A nanobody against the PRC barrel domain of RimM

The surface covered by the binder was a stretch of β-strands and adjoining loops on the PRC barrel domain of the ribosome maturation factor RimM from Clostridium botulinum. Aliphatic and aromatic side chains lay there, bordered by a short polar loop and some charged residues. All structures and effects described here were computed, and none was measured by experiment.

Target sequence: EADTHYVVDLVGCMVYDSDNVELGKIFDVISTPSNDVYWIKEPKQLLIPVLKDIVLDINIDNKKIVIKPVRQW

Starting nanobody (VHH): QVQLQESGGGLVQPGGSLRLSCAASGRISDNYFSSWFRQAPGKEREFVAVAHFGIGKTFYADSVQGRFTVSRDDAKNTVYLQMNSLKPEDTAVYYCAIWDFPSPDTLRIYWGQGTQVTVSS

In silico complex, binder last:
Amino acid sequence: EADTHYVVDLVGCMVYDSDNVELGKIFDVISTPSNDVYWIKEPKQLLIPVLKDIVLDINIDNKKIVIKPVRQW
Amino acid sequence: QVQLQESGGGLVQPGGSLRLSCAASGRISDNYFSSWFRQAPGKEREFVAVAHFGIGKTFYADSVQGRFTVSRDDAKNTVYLQMNSLKPEDTAVYYCAIWDFPSPDTLRIYWGQGTQVTVSS
Repeated sequence: EADTHYVVDLVGCMVYDSDNVELGKIFDVISTPSNDVYWIKEPKQLLIPVLKDIVLDINIDNKKIVIKPVRQW
Repeated sequence: QVQLQESGGGLVQPGGSLRLSCAASGRISDNYFSSWFRQAPGKEREFVAVAHFGIGKTFYADSVQGRFTVSRDDAKNTVYLQMNSLKPEDTAVYYCAIWDFPSPDTLRIYWGQGTQVTVSS
């Protein structure tokens, strides 16, 4: 069960893109029939589909998530 | 290929109402998020609302909560933004977007061209 992440551990993680631009903290995790979606509410709303080529790294211990820059999705 | 077309914008007095439509041409799956953004001249684009009708999740920006409502036509590829109690600060170009998840690991994002809403005496 490696790589399983609970919503309680994800909410509050800071999200950066791979160019080190800070995007905001995860406010909620939304489950859909095919993929989870991370929702950043502030400072600007962003829906982050939890796809292999978009969510690049998840570090729960450091509360840090790295994603692909939005312009490249 | 899906194209989105917004309509329903216009000039309205403060306190008035408008209903924006976002019509999709082409196939969108049963698993999508519909969102609305707006942009006033000289300002950054700002979030207005997002909905996933299939799972029953809807979220609104604090500035529009209680005044705006997102819905869809069950028989059509059309999403609506009902805007009530409009204020001058709601003046902006409104854009719809669809975030379509037709299968695992697949995302398709569609944007409309925008519709102008002006709230003025």

Residues were numbered sequentially along each chain, without an antibody numbering scheme. Every mutation was made in the binder, on the best design up to that point, called the baseline.

Round 1. F59D replaced a CDR2 phenylalanine that rested against target Ile30 and Trp39. The mutation likely left complex formation unaffected, and the baseline stayed. Asp59 still met Trp39 and formed a salt bridge with target Lys41, while binder Lys57 paired with target Asp28 and reached Ile30 and Trp39. These new contacts may have offset the loss of the ring.

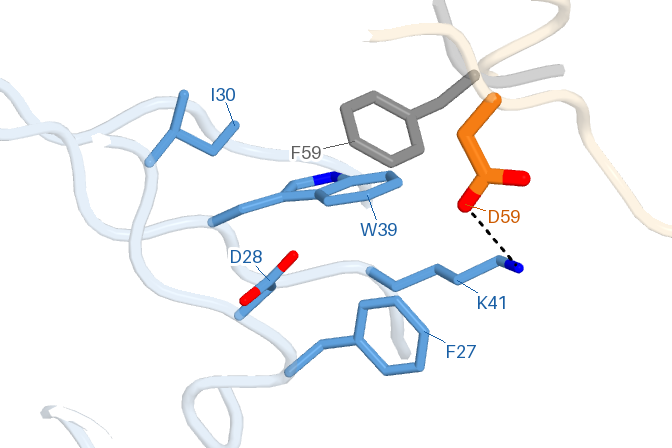
F59D near target Asp28, Ile30, Trp39 and Lys41, with the old side chain gray, the new one orange and target residues blue. Throughout, dashed lines are the polar contacts of just the one model drawn; the discussion ignores those that don't recur across predictions.

Round 2. N31W changed a CDR1 asparagine that hydrogen-bonded to target Thr32 and Ser34 and lay against Pro33. Modeling suggested that the binder lost affinity for the target, and the mutation was dropped. The variant could not be placed reliably. A bulky indole probably could not reproduce the small amide's hydrogen bonds to this loop.

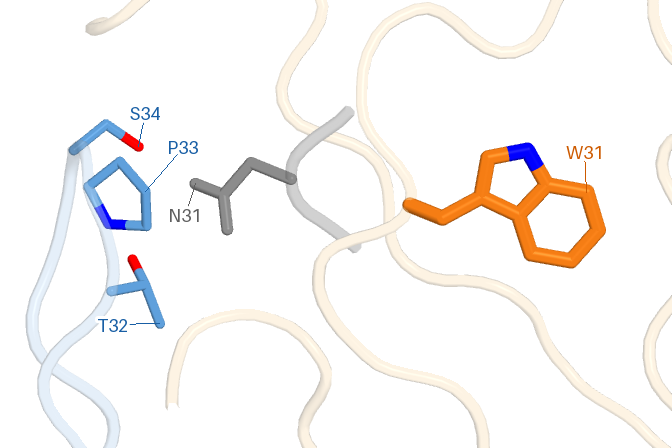
N31W overlaid on the baseline pose, beside target Thr32, Pro33 and Ser34.

Round 3. S103T added a methyl group to a CDR3 serine that only grazed target Ser34. Versus the baseline, the variant was predicted to bind about equally well, and it was not kept. Thr103 made no lasting target contact, which may be why the methyl mattered little. Elsewhere, binder Phe47 and Val50 reached target Trp39 and binder Leu107 reached Trp73, while binder Phe59 left Ile30.

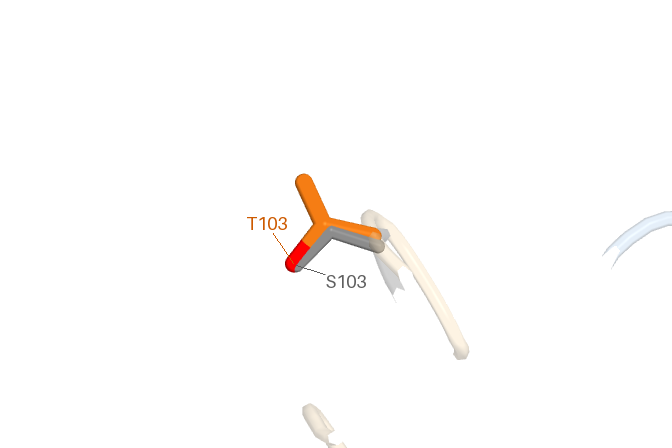
S103T with the old binder overlaid on the new pose and no target residue close enough to draw.

Round 4. F101V shortened a CDR3 residue whose ring sat against target Asn35, Val37 and Pro49. With this mutation, affinity was expected to fall, so Phe101 stayed. No dependable pose emerged. Valine was plausibly too short to reach across the patch that the ring had covered.

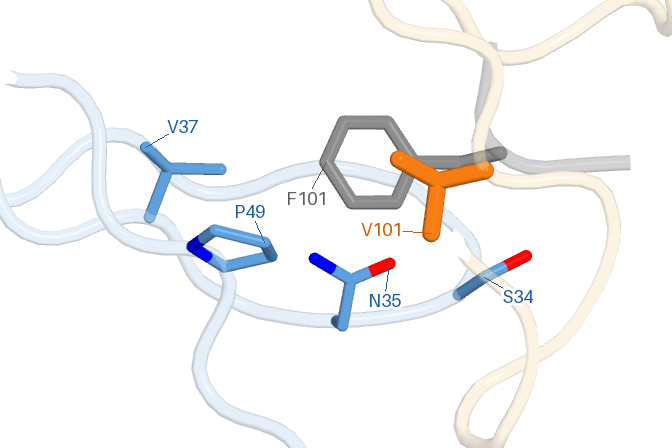
F101V with target Ser34, Asn35, Val37 and Pro49.

Round 5. L107V trimmed a CDR3 leucine that leaned on target Pro49. The modeled complex was likely tighter than with the baseline, and the variant became the new baseline. Val107 touched both Pro49 and Trp73, and binder Phe47 and Val50 met target Trp39, although binder Asn31, Phe59 and Trp99 each gave up some packing. The compact side chain may have let the loop settle better on this nonpolar patch.

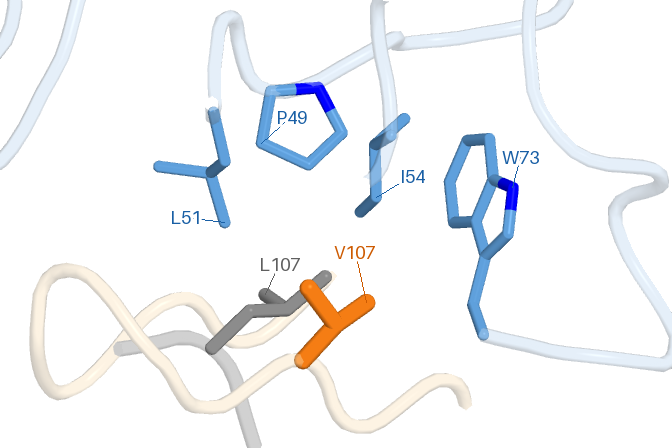
L107V with target Pro49, Leu51, Ile54 and Trp73.

Round 6. F101W enlarged the CDR3 ring, which now contacted target Val37, Leu47 and Pro49. The mutation was predicted to strongly disfavor complex formation and was discarded. The binding pose was uncertain, so no new contacts could be read. The fused rings of tryptophan may have been too large for the space available.

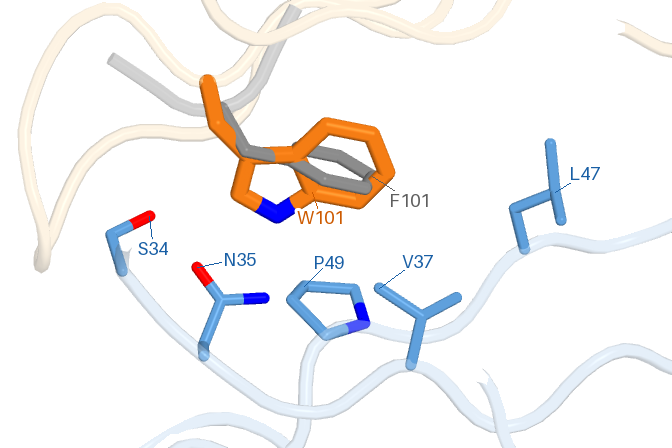
F101W with target Asn35, Val37, Leu47 and Pro49.

Round 7. S103G removed the CDR3 side chain that brushed target Ser34. Modeling suggested that the binder gained affinity, and S103G joined L107V in the baseline. Gly103 lay only marginally in reach of target Ser34 and Leu51, but His52 and Ile55 in the binder's CDR2 came against target Thr32. Any benefit was probably indirect, perhaps from the backbone freedom that glycine allows.

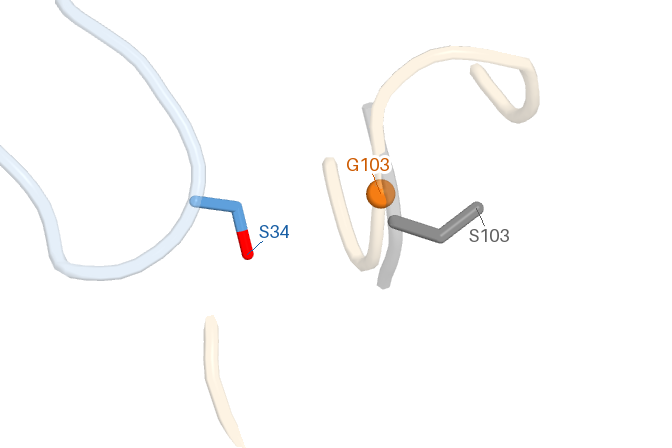
S103G beside target Ser34.

Round 8. G103F put an aromatic ring on that glycine, at the fringe of target Ser34 and Leu51. Versus the baseline, the variant was predicted to bind worse, and Gly103 remained. Phe103 only skimmed Ser34. Binder His52 and Ile55 lost target Thr32, and binder Phe101 lost Leu47, despite small gains at target Pro33 and Gln45. The ring apparently restricted the loop without finding a surface to cover.

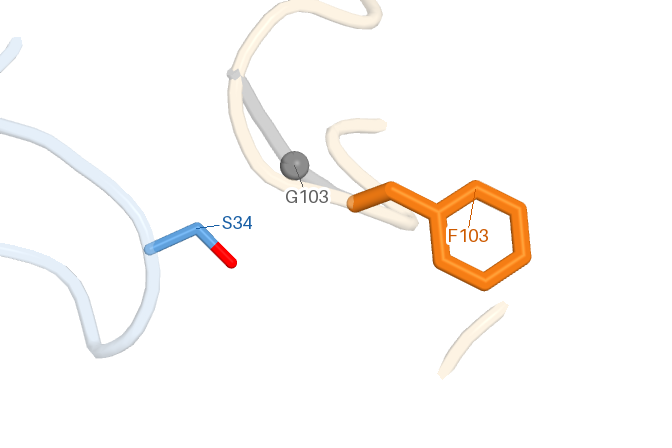
G103F beside target Ser34.

Round 9. F101L put an aliphatic side chain in place of the ring lying on target Val37, Leu47 and Pro49. Affinity was expected to fall sharply, and the mutation was rejected. Leu101 kept Pro49 and made a backbone hydrogen bond to target Ser34, but no longer reached Val37 or Leu47. Binder contacts with target Thr32 and Trp39 also thinned. In this baseline, the ring may have supplied nonpolar coverage that neighboring residues could not make up.

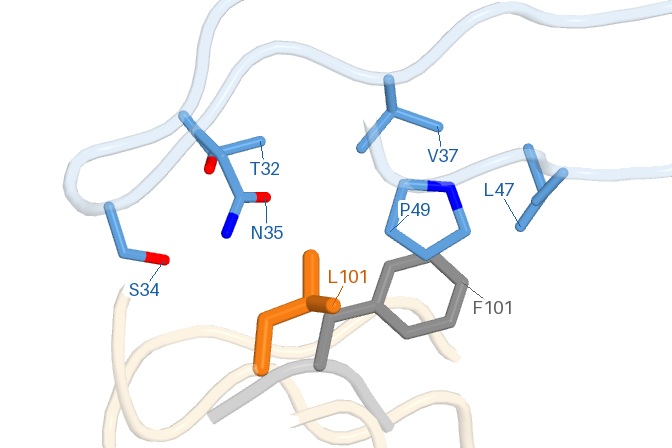
F101L with target Ser34, Val37, Leu47 and Pro49.

Round 10. I109F changed a CDR3 isoleucine that lay against target Trp73. The modeled complex was likely much looser than with the baseline, so Ile109 was retained. Phe109 still touched Trp73, while binder Phe47 and Val50 left target Trp39 and binder His52 left Thr32. Contacts appeared at target Pro33 and Lys44. The larger ring may have nudged the binder, but the contacts did not explain so large a loss.

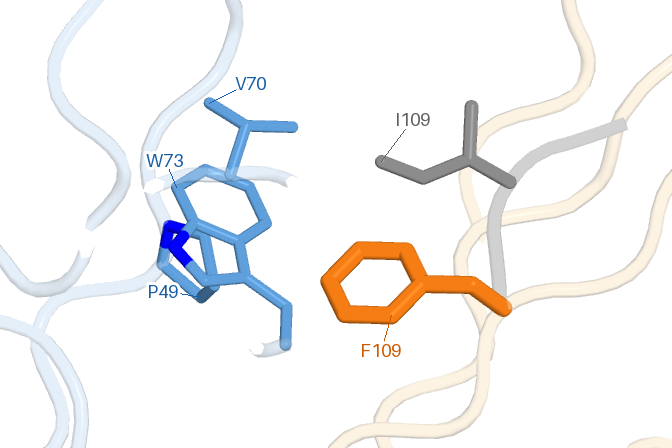
I109F with target Pro49, Val70 and Trp73.

Round 11. K57R swapped a CDR2 lysine that made slight contact with target Asp28 and Ile30. The mutation likely left complex formation unaffected and was not carried forward. Arg57 formed a salt bridge with Asp28, and binder Val50 reached target Gln45. An ion pair at the edge of an interface competes with water, which could explain the small return.

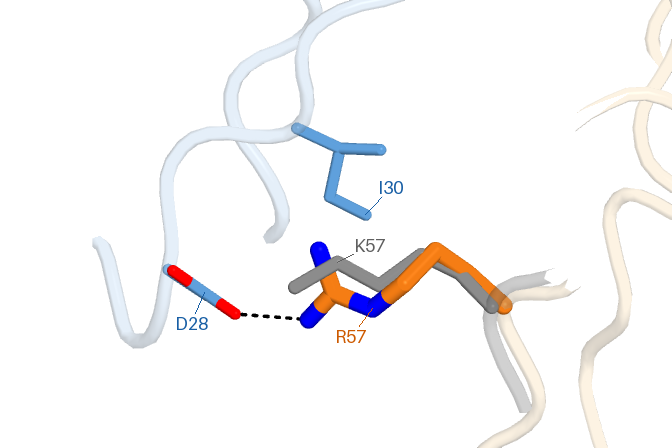
K57R with target Asp28 and Ile30.

Round 12. F101W was made on the baseline that now included Gly103, where Phe101 still contacted target Val37, Leu47 and Pro49. Modeling suggested that the binder lost a great deal of affinity, and the baseline stood. Again no trustworthy pose was found. The nearby glycine had apparently not made room for an indole.

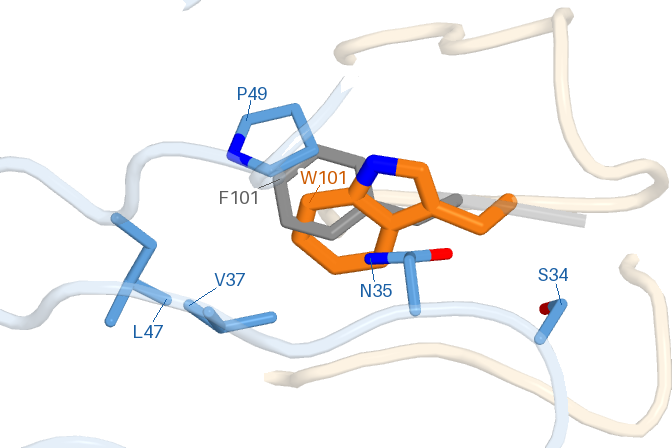
F101W with target Ser34, Val37, Leu47 and Pro49.

Round 13. W99M replaced a CDR3 tryptophan that pressed against target Leu46 and Leu47. Versus the baseline, the variant was predicted to bind better, and W99M was carried forward with L107V and S103G. Met99 spanned target Leu47, Pro49 and Trp73, and its long, flexible chain probably followed this surface better than a rigid indole. Binder Asn31 regained target Pro33, Phe101 regained Asn35, and Glu44 paired with Lys44. Binder Phe47 and Val50 left Trp39 and His52 left Thr32, as in round 10, so those contacts were a poor guide to the outcome.

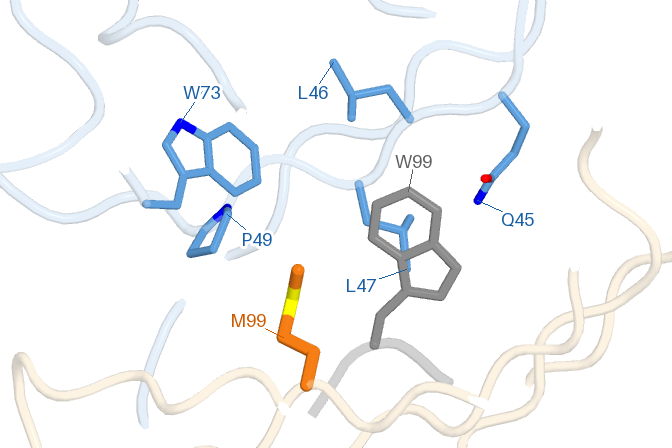
W99M with target Leu46, Leu47, Pro49 and Trp73.

Round 14. I55L moved the branch point of a CDR2 side chain in glancing contact with target Ile30, Ser31 and Pro33. Affinity was expected to hold roughly steady, and Ile55 stayed. Leu55 settled against target Thr32. Exchanging similar nonpolar groups at the rim probably buried little extra surface.

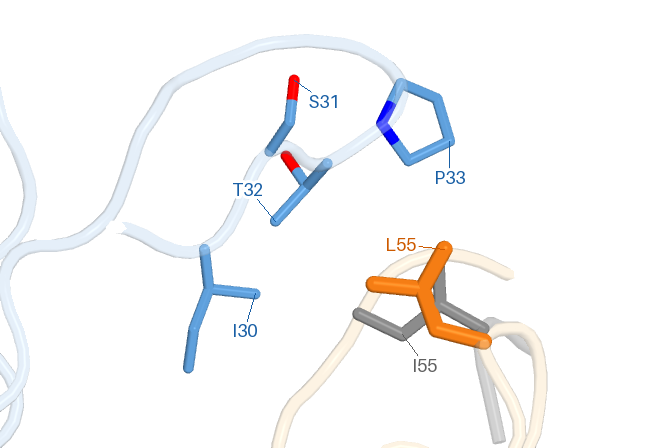
I55L with target Ile30, Ser31, Thr32 and Pro33.

Round 15. K57R was made on the Met99 baseline, in which Lys57 had no persistent target contact. The modeled complex was likely no different in strength, and the mutation was set aside. Arg57 again paired with target Asp28, supporting the idea that this salt bridge contributed little.

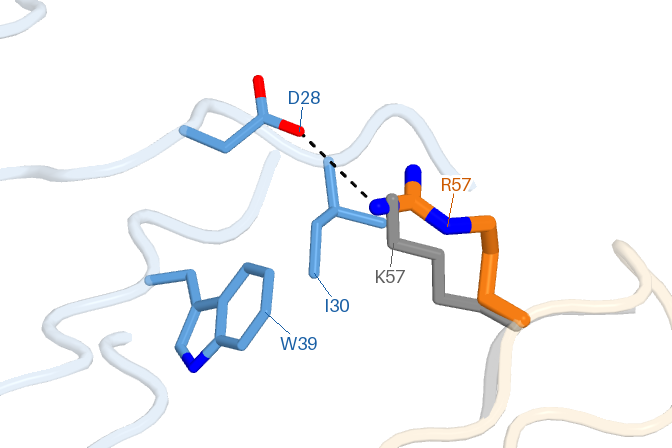
K57R with target Asp28, Ile30 and Trp39.

Round 16. F101L was made on the Met99 baseline, where Phe101 touched target Asn35, Val37 and Pro49. The mutation likely left complex formation about unchanged, and Phe101 was kept. Leu101 contacted Pro49 and hydrogen-bonded through its backbone to target Ser34, just as in round 9, so its own contacts did not explain the different outcome. Met99, the only sequence difference between the two baselines, may have eased the need for a ring by covering Leu47 and Pro49.

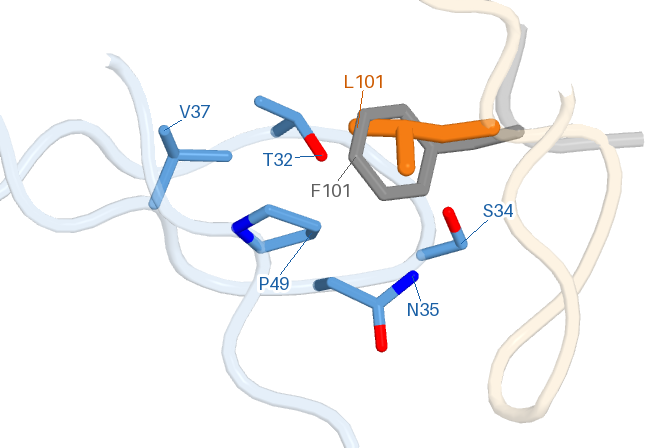
F101L with target Ser34, Asn35, Val37 and Pro49.

Round 17. M99V shortened the CDR3 methionine that stretched over target Leu47, Pro49 and Trp73. Modeling suggested that the binder lost much of its affinity, and Met99 stayed. Val99 held no stable contact with the target. Binder Phe101 also lost target Asn35 and Val107 lost Leu51, although framework Phe37 gained Gln45. Valine seemed too short for a site that both methionine and tryptophan had reached.

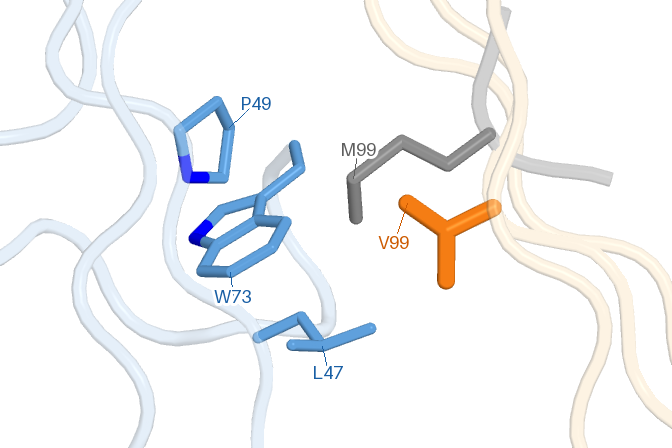
M99V with target Leu47, Pro49 and Trp73.

The best design overall carried W99M, S103G and L107V, all in CDR3. It was predicted to bind far better than the starting nanobody, and its interface was modeled with confidence.

Final sequence: QVQLQESGGGLVQPGGSLRLSCAASGRISDNYFSSWFRQAPGKEREFVAVAHFGIGKTFYADSVQGRFTVSRDDAKNTVYLQMNSLKPEDTAVYYCAIMDFPGPDTVRIYWGQGTQVTVSS

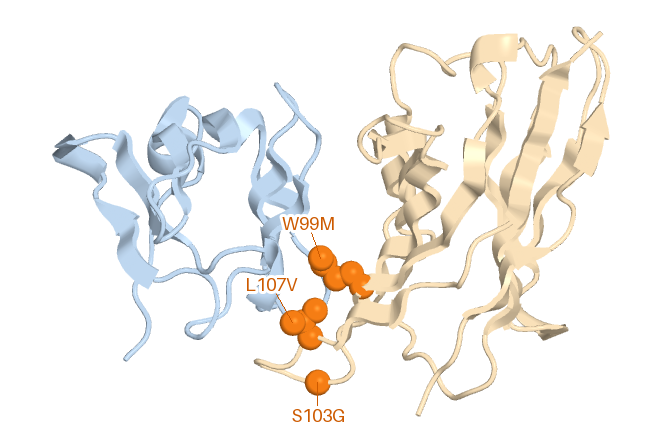
The whole final complex, with the target pale blue, the binder pale orange and the side chains that differ from the start as orange spheres.

The predictions favored close nonpolar coverage of target Val37, Leu47, Pro49 and Trp73 by well-sized CDR3 side chains. That meant a long, flexible methionine at binder position 99, a compact valine at 107 and isoleucine at 109. Phenylalanine was the safest choice at 101, with leucine tolerated only alongside Met99, and glycine did best at 103. In CDR1, the small polar Asn31 suited the target loop from Thr32 to Ser34. Binder Phe33 covered target Ile30, Thr32, Val37 and Leu47, and framework Glu44 and Phe47 met target Lys44 and Gln45, but these positions were never varied.

Rim mutations at binder positions 55, 57 and 59 made little predicted difference, even when they added salt bridges. The predictions argued against tryptophan at 31 or 101, phenylalanine at 103 or 109, and a side chain as short as valine at 99 or 101.